# Nanobody mutants against a non-heme iron oxygenase ferredoxin subunit

Our target is the ferredoxin subunit of a non-heme iron oxygenase: MQWHFVAILEDIEEDDVMRVNVENIPIAIYRLSEGCFATHDICTHAYACLSDGYIENDTVECPLHQGIFHIPTGRPVSGPVSEPLTTYPVKLEGGKVYVGLE

Our starting nanobody, numbered sequentially along its chain: ELQLVESGGGLVQAGGSLTVSCAASGFTGSFLLSGWSRQAPGKERELVAGIDSYGNTFYADTVKGRFTISRDNAKNTLYLQMNSLKPEDTAMYYCARMDWNSVNNQPDTYWGQGTQVTVSG

Computed backbone of the complex, before any changes:
Amino acid sequence: MQWHFVAILEDIEEDDVMRVNVENIPIAIYRLSEGCFATHDICTHAYACLSDGYIENDTVECPLHQGIFHIPTGRPVSGPVSEPLTTYPVKLEGGKVYVGLE
Amino acid sequence: ELQLVESGGGLVQAGGSLTVSCAASGFTGSFLLSGWSRQAPGKERELVAGIDSYGNTFYADTVKGRFTISRDNAKNTLYLQMNSLKPEDTAMYYCARMDWNSVNNQPDTYWGQGTQVTVSG
């Protein structure tokens, strides 16, 4: 597990998402009321970015075909999606957000 | 000039196999992933398979177990091996590539012109 600094927590609005490129992996970083989470940024049903999608509580809706994923687990919730998103470990240290890659 | 050129499409009998390929040229950006989508007449374009820069793959449920995506980095060529083909696999198959645009902090997506796959029987 290698930890990568990706963002300052205060730069991510509450209930919002930001996109980052970490070692040529497009990753979405979510700041939710229950914590920070990370998923692959590309929807499993279309070449669309989840960081452009719509967040409600702990879910994100893909902007193209309205597939909905559970952010903490990447599990598909509804719509045309059936493949889970890859998730990545997140840790917060000193107001900094880190993502874990293998 | 950035180009994605698909080839290898054609007519094949149900139960048969086919390999389509996509040659990439002119790309100098930071590679994120590439993949295949398909569009049948009267339908929306749907994702078929993708492969990222680490070799991780993902597939639509409708093709899982029958299709295999792979990439030859030395040749800048993407492949889709299609086995156990069904009439419902008939579509125009499009190559997609996503590069990271550090100026805009977002992926840029590029598409090829497509190659037709027709499965009869």
């Amino acid at each position: 597990m290698q930890w990568h600094f990706v963002a300052i927590l205060e730069d991510i609005e509450e209930d919002d998402v930001m996109r980052v490129n970490v070692e040529n992996i497009p990753i979405a970083i979510y700041r939710l009321s229950e914590g920070c989470f990370a998923t692959h940024d590309i929807c499993t049903h279309a070449y669309a970015c989840l960081s452009d999608g719509y967040i409600e509580n702990d879910t994100v809706e893909c902007p193209l075909h309205q597939g909905i994923f559970h952010i903490p687990t990447g599990r598909p919730v509804s719509g045309p999606v059936s493949e889970p998103l890859t998730t990545y470990p997140v840790k917060l240290e000193g107001g900094k957000v880190y993502v874990g890659l293998e | 000039e950035l180009q994605l050129v698909e080839s290898g499409g054609g007519l094949v009998q149900a139960g048969g196999s086919l390999t389509v390929s996509c040659a990439a040229s002119g790309f100098t950006g930071s590679f994120l992933l590439s993949g295949w989508s398909r569009q049948a007449p009267g339908k929306e374009r749907e994702l078929v398979a993708g492969i990222d820069s680490y070799g991780n793959t993902f597939y639509a449920d409708t093709v899982k177990g029958r299709f295999t995506i792979s990439r030859d980095n030395a040749k800048n060529t993407l492949y889709l091996q299609m086995n156990s083909l069904k009439p419902e696999d008939t579509a125009m198959y499009y190559c997609a590539r996503m590069d990271w645009n550090s100026v805009n902090n977002q992926p840029d997506t590029y598409w090829g012109q497509g190659t037709q796959v027709t499965v009869s029987g």

All structures and effects on binding here are computed predictions, and none has been tested by experiment.

## 1. Position 54

We begin in the nanobody's CDR2, with lysine in place of Tyr54. The tyrosine rests against the target's Glu23 and Ile25 and hydrogen-bonds to the Glu23 backbone.

The mutant is superior by the score and becomes our working design. Lysine still touches both residues and trades the hydrogen bond for a salt bridge with Glu23. That pairing of opposite charges probably explains the gain.

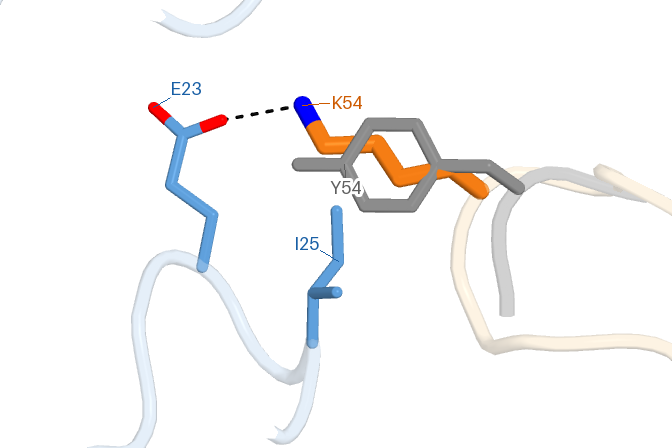
Lysine (orange, new) in place of Tyr54 (gray, old), with target residues Glu23 and Ile25 in blue. Throughout, dashed lines are the polar contacts of just the one model drawn; the text counts only contacts that most of the models share.

## 2. Position 56

Next comes glutamine in place of Asn56, a CDR2 residue with no lasting contact with the target.

In silico, the two designs are about level, so we keep asparagine. The longer amide reaches a hydrogen bond with target Thr86, while binder Leu33 loses touch with target Pro26. An added hydrogen bond need not bring a net benefit.

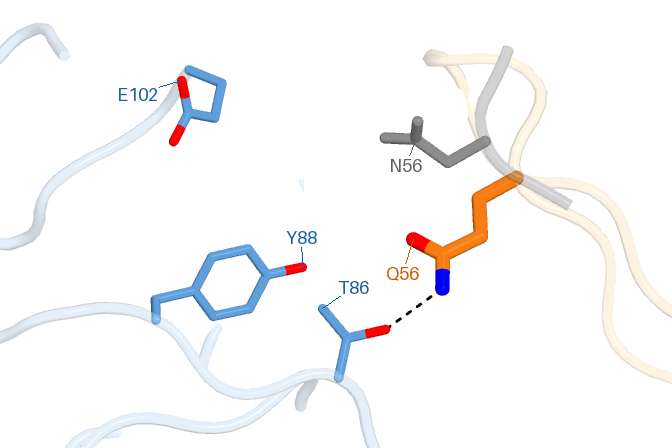
Glutamine in place of Asn56, with target Thr86, Tyr88 and Glu102.

## 3. Position 53

Now consider threonine in place of Ser53. This CDR2 serine sits against target Asn24 and hydrogen-bonds to its backbone.

The mutant is far inferior by the score, and serine stays. No reliable binding arrangement emerges, so we have no new contacts to inspect. Threonine keeps the hydroxyl but adds a methyl branch, which may crowd a tight spot.

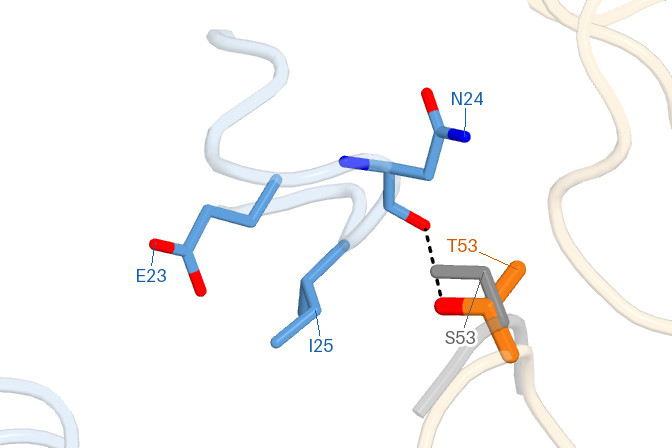
Threonine in place of Ser53, with target Glu23, Asn24 and Ile25.

## 4. Positions 34 and 105

Here we have methionine in place of Ser34 in CDR1, and isoleucine in place of Asn105 in CDR3. The serine only grazes target Tyr47, as the asparagine does target Arg19.

This pair underperforms badly in silico and is dropped. The nanobody cannot be placed on the target with confidence. Both replacements turn a polar residue into a bulkier hydrophobic one, and either could be responsible.

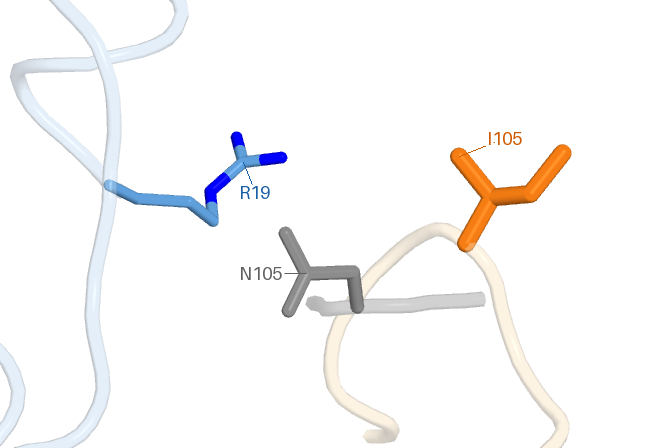
Isoleucine in place of Asn105, with target Arg19, the mutant being laid onto the earlier design's pose.

## 5. Position 35

What about threonine in place of Gly35? This CDR1 glycine makes only glancing contact with target Tyr47.

By the score, the mutant is inferior, so glycine remains. The nanobody adopts a different pose, in which threonine has no steady partner on the target. Perhaps the original arrangement leaves little room for a side chain here.

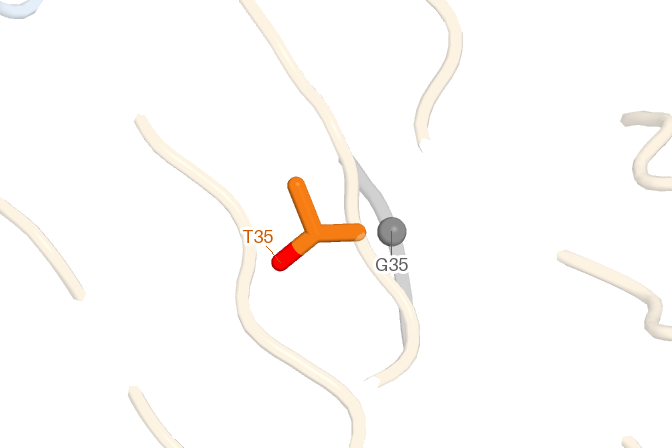
Threonine in place of Gly35, with the old binder laid onto the new pose and no target residue near enough to draw.

## 6. Positions 33 and 96

This mutant has histidine in place of Leu33 and aspartate in place of Ala96. The CDR1 leucine lies against the target's Pro26, Ile42 and Tyr47, and the CDR3 alanine meets the same tyrosine.

It underperforms by a wide margin in silico, and we keep neither replacement. No trustworthy pose is found. Putting polar and charged groups into a largely hydrophobic contact is probably costly, though we cannot divide the blame.

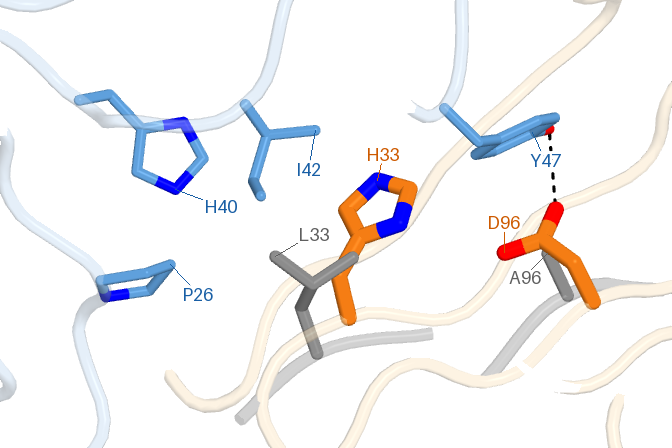
Histidine in place of Leu33 and aspartate in place of Ala96, with target Pro26, His40, Ile42 and Tyr47.

## 7. Position 32

We turn to valine in place of Leu32, where CDR1 leans on the target's Asn24 and Pro26.

Valine outperforms leucine in silico and joins the working design. It touches the same partners, but contacts shift elsewhere. Binder Phe58 now meets target Thr44 and Glu83, binder Met98 reaches target Tyr47, and binder Asp61 is no longer near the like-charged Glu83. Meanwhile, binder Ser30 loses its hydrogen bond to Asn24, and binder Leu33 leaves Pro26. The shorter side chain may let the whole interface settle more comfortably.

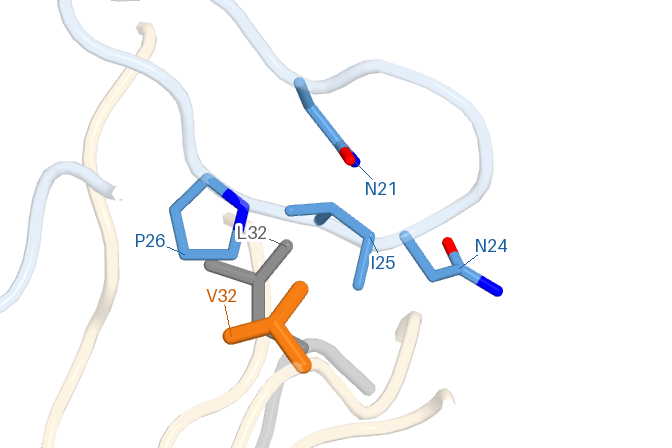
Valine in place of Leu32, with target Asn21, Asn24, Ile25 and Pro26.

## 8. Positions 50 and 58

Two CDR2 replacements come together: arginine in place of Gly50, and leucine in place of Phe58. The glycine just brushes target Tyr47, while the phenylalanine touches target Thr44 and Glu83.

The pair is superior by the score, and we carry both forward. Arginine lies along target Ile42 and hydrogen-bonds to the backbone of Ile42 and Cys43, while leucine keeps only the Thr44 contact. Arginine's long reach suits backbone carbonyls, which may outweigh the contacts other binder residues lose with target Asn24 and Ile42. Still, neither replacement is tested alone.

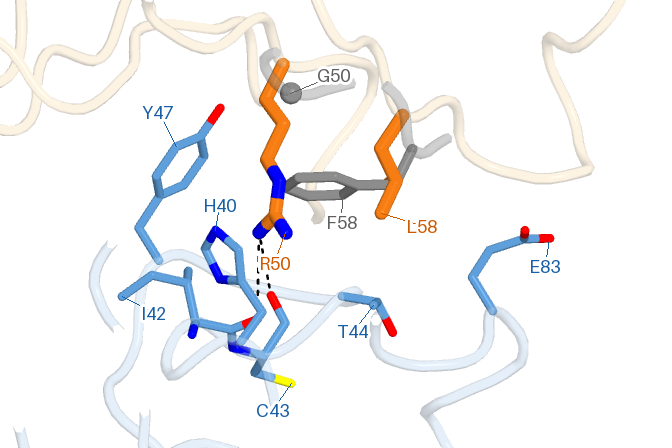
Arginine in place of Gly50 and leucine in place of Phe58, with target Ile42, Cys43, Thr44, Tyr47 and Glu83.

## 9. Positions 96 and 98

In CDR3, take isoleucine in place of Ala96 and tyrosine in place of Met98. Both original residues touch target Tyr47, and the methionine also touches target Ile42.

The mutant underperforms in silico and is set aside. The new side chains keep those partners, and binder Ser37 and Arg50 gain contact with Tyr47. However, binder Leu33 loses that tyrosine, binder Lys54 leaves target Ile25, and Arg50 loses its bond to target Cys43. The extra bulk seems to displace useful neighbors.

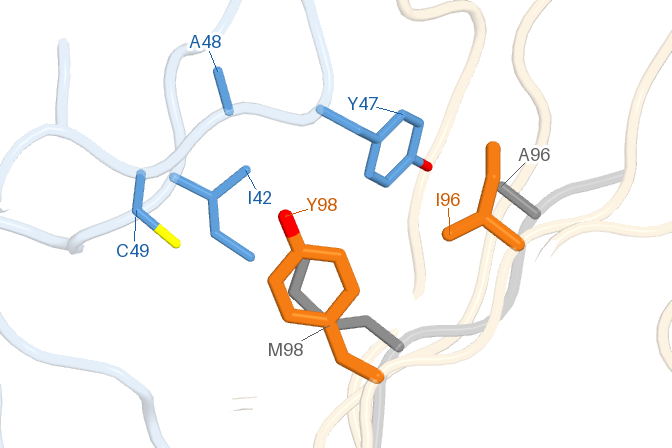
Isoleucine in place of Ala96 and tyrosine in place of Met98, with target Ile42, Tyr47, Ala48 and Cys49.

## 10. Position 35

We return to CDR1 for tryptophan in place of Gly35, the residue that skims target Tyr47.

The result is far inferior by the score, and we retain glycine. Tryptophan does press against Tyr47, but binder Leu33 and Ala96 lose contact with that ring, and the backbone of binder Ala49 loses its hydrogen bond to it. Contacts gained elsewhere apparently cannot compensate. Together with the threonine mutant, this suggests that glycine leaves space the tyrosine needs.

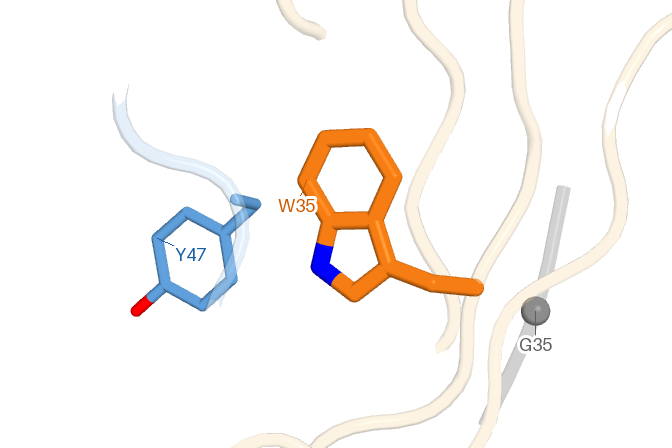
Tryptophan in place of Gly35, with target Tyr47.

## 11. Position 107

Next is glutamate in place of Pro107, a CDR3 residue resting on target Cys49.

In silico, glutamate underperforms, leaving the working design unchanged. It forms a salt bridge with target Arg19 and touches the target's Pro26, Ile42 and Cys49. But it also sits near the negative target Asp41, and the backbone of binder Asn105 loses a hydrogen bond to Arg19. Repulsion and partial burial of a charge may cost more than the bridge returns.

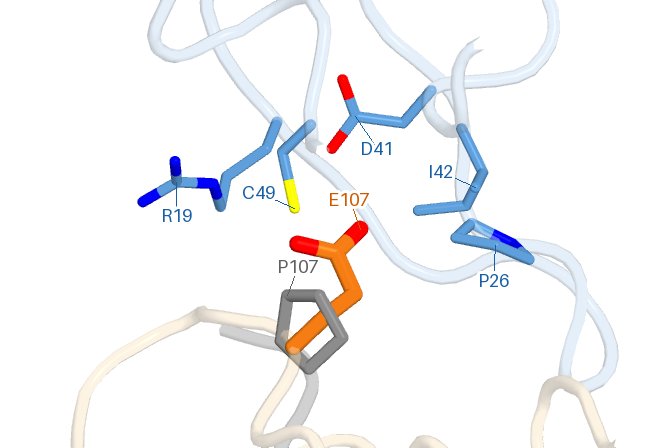
Glutamate in place of Pro107, with target Arg19, Pro26, Asp41, Ile42 and Cys49.

## 12. Position 109

Farther along CDR3, we have glutamine in place of Thr109, which hardly reaches target Tyr47.

The score is essentially unchanged, and threonine stays. Glutamine hydrogen-bonds to the Tyr47 backbone, binder Arg50 meets that tyrosine, and binder Ser53 regains its bond to target Asn24. The contacts do not explain the lack of benefit.

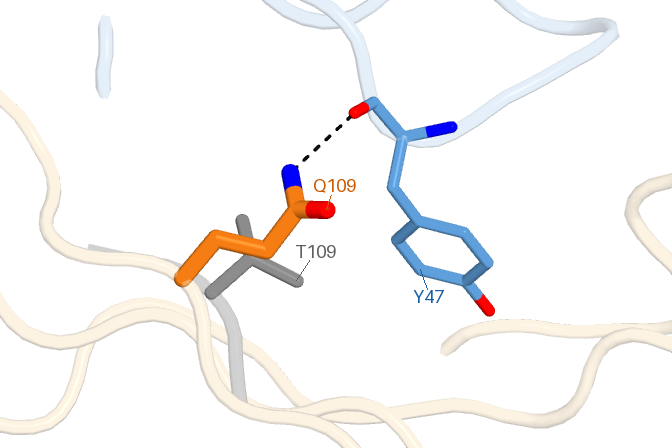
Glutamine in place of Thr109, with target Tyr47.

## 13. Position 53

Now take alanine in place of Ser53. In the current working design, the serine only brushes the target's Glu23 and Asn24.

The two perform about equally in silico, so we keep serine. Alanine lightly touches the same residues, plus target Ile25. The hydroxyl looks dispensable here, which fits the idea that threonine's earlier difficulty comes from its bulk.

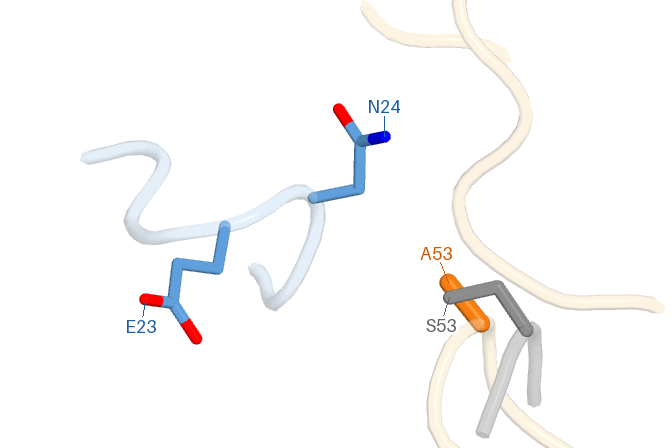
Alanine in place of Ser53, with target Glu23 and Asn24.

## 14. Positions 31 and 100

This mutant combines threonine in place of Phe31 with histidine in place of Trp100. The CDR1 phenylalanine grazes target Asn24, and the CDR3 tryptophan lies across a target strand at Arg19, Val20 and Asn21.

By the score, it is greatly inferior, and we discard it. Threonine still only grazes Asn24. Histidine touches and hydrogen-bonds to Asn21 but gives up the rest of the strand, and binder backbone bonds to target Arg19 and Tyr47 disappear. Losing the broad indole ring is a plausible cause, although the threonine may contribute.

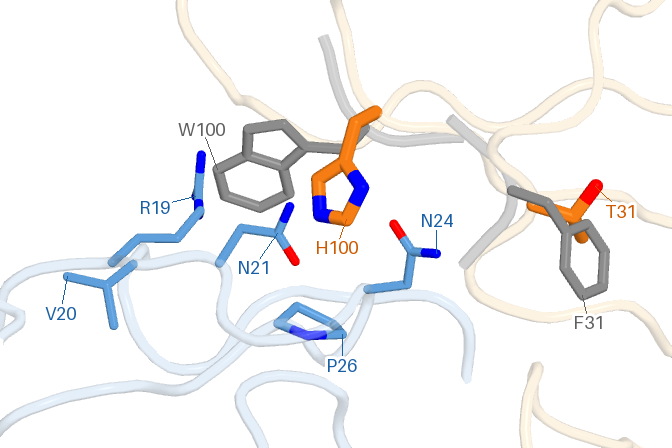
Threonine in place of Phe31 and histidine in place of Trp100, with target Arg19, Val20, Asn21, Asn24 and Pro26.

## 15. Positions 54 and 106

Consider arginine in place of Lys54, with tryptophan in place of Gln106. The lysine pairs with target Glu23 and touches target Ile25, while the CDR3 glutamine rests on target Arg19.

The combination underperforms in silico and goes no further. Tryptophan spreads over the target's Arg19, Val20, Pro26, Asp41 and Cys49, hydrogen-bonding to Asp41. Yet arginine keeps Ile25 without the salt bridge, binder Trp100 leaves Val20, and binder backbone bonds to target Arg19 and Tyr47 are lost. Those losses may outweigh the larger footprint.

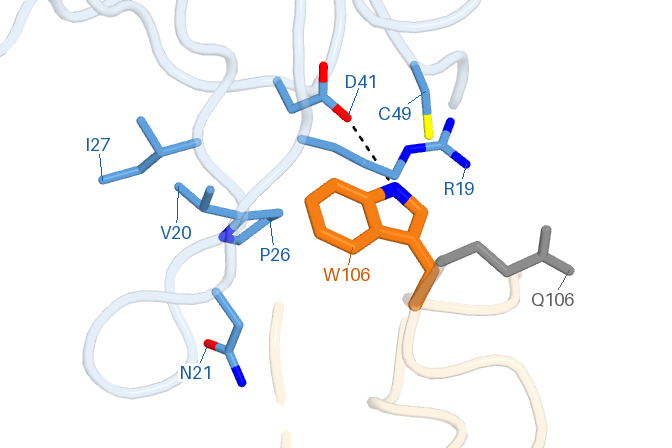
Tryptophan in place of Gln106, with target Arg19, Val20, Pro26, Asp41 and Cys49.

## 16. Positions 50 and 109

Here we have glycine in place of Arg50 and valine in place of Thr109. The arginine lies on target Ile42 and bonds to the backbone there and at Cys43. The threonine scarcely meets target Tyr47.

This mutant is inferior by the score, so the working design stands. Glycine only skims Tyr47, and valine finds no steady partner. The result supports a role for arginine's hydrogen bonds, though we cannot exclude an effect of valine.

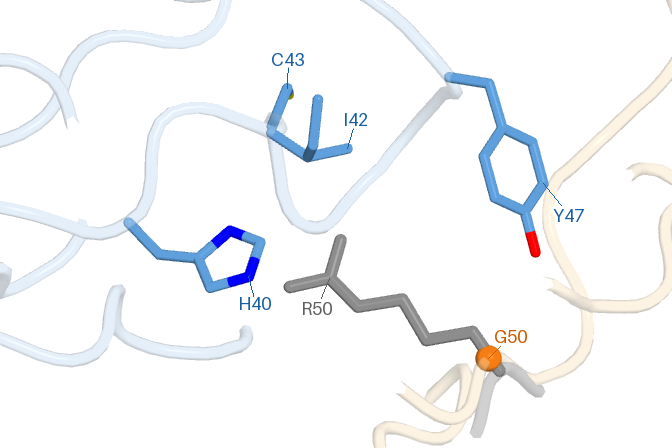
Glycine in place of Arg50, with target His40, Ile42, Cys43 and Tyr47.

## 17. Positions 54 and 107

Now we pair tyrosine in place of Lys54 with isoleucine in place of Pro107. The lysine forms a salt bridge with target Glu23 and touches target Ile25, and the proline sits on target Cys49.

The mutant outperforms the working design in silico, and both replacements are kept. Tyrosine retains Ile25 and hydrogen-bonds to the Glu23 backbone. Isoleucine covers the target's Arg19, Pro26 and Cys49, while binder Gln106 now hydrogen-bonds to Arg19. Since lysine is superior to tyrosine in our first comparison, isoleucine's wider hydrophobic contact, free of glutamate's charge, is the likelier source of the gain. No mutant isolates it, however.

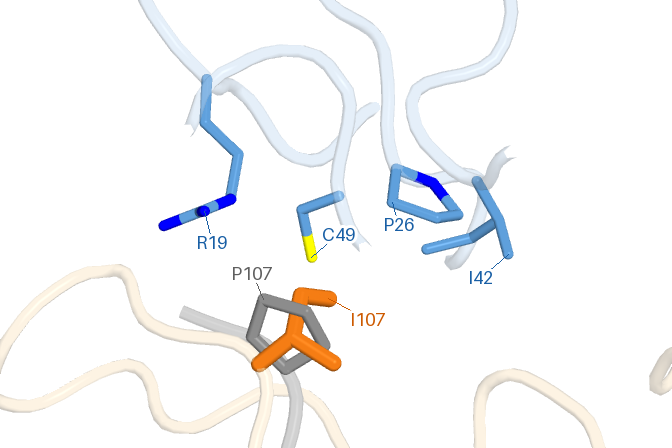
Isoleucine in place of Pro107, with target Arg19, Pro26, Ile42 and Cys49.

## What this target wants from a binder

The best design of the series carries Val32, Arg50, Leu58 and Ile107, with position 54 back at its starting tyrosine. It is far superior to the start by the score, and its interface is predicted with confidence.

Here is its sequence: ELQLVESGGGLVQAGGSLTVSCAASGFTGSFVLSGWSRQAPGKERELVARIDSYGNTLYADTVKGRFTISRDNAKNTLYLQMNSLKPEDTAMYYCARMDWNSVNNQIDTYWGQGTQVTVSG

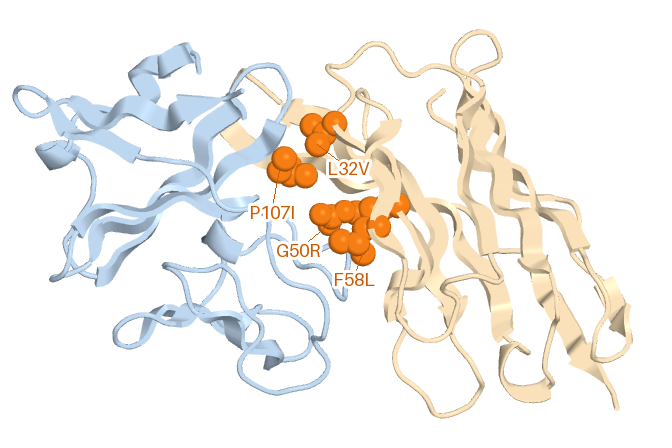
The whole final complex, with the target pale blue, the binder pale orange, and side chains that differ from the start as orange spheres.

The predictions favor a close, uncrowded fit around target Tyr47. The binder's Leu33, Ala96 and Met98 supply hydrophobic surface, joined by framework Leu47 and Trp111, while the backbones of its Trp36 and Ala49 supply hydrogen bonds. Binder Gly35 appears to leave the necessary room.

Around that center, they favor binder Arg50 reaching the target backbone at Ile42 and Cys43, a broad aromatic at binder position 100, and a hydrophobic side chain at 107, although the evidence for each involves paired replacements. Compact valine suits binder position 32, position 53 should stay small, and 54 can engage target Glu23 with lysine or tyrosine. The framework's Glu44, Asp61 and Lys64 add polar contacts with target His65, Ser82 and Glu83, but no mutant tests their worth.

The predictions argue against added bulk or polarity in the pocket around target Tyr47, and against negative charge beside target Asp41. Above all, they favor side chains that fit with their neighbors, because a new contact can cost more elsewhere than it brings.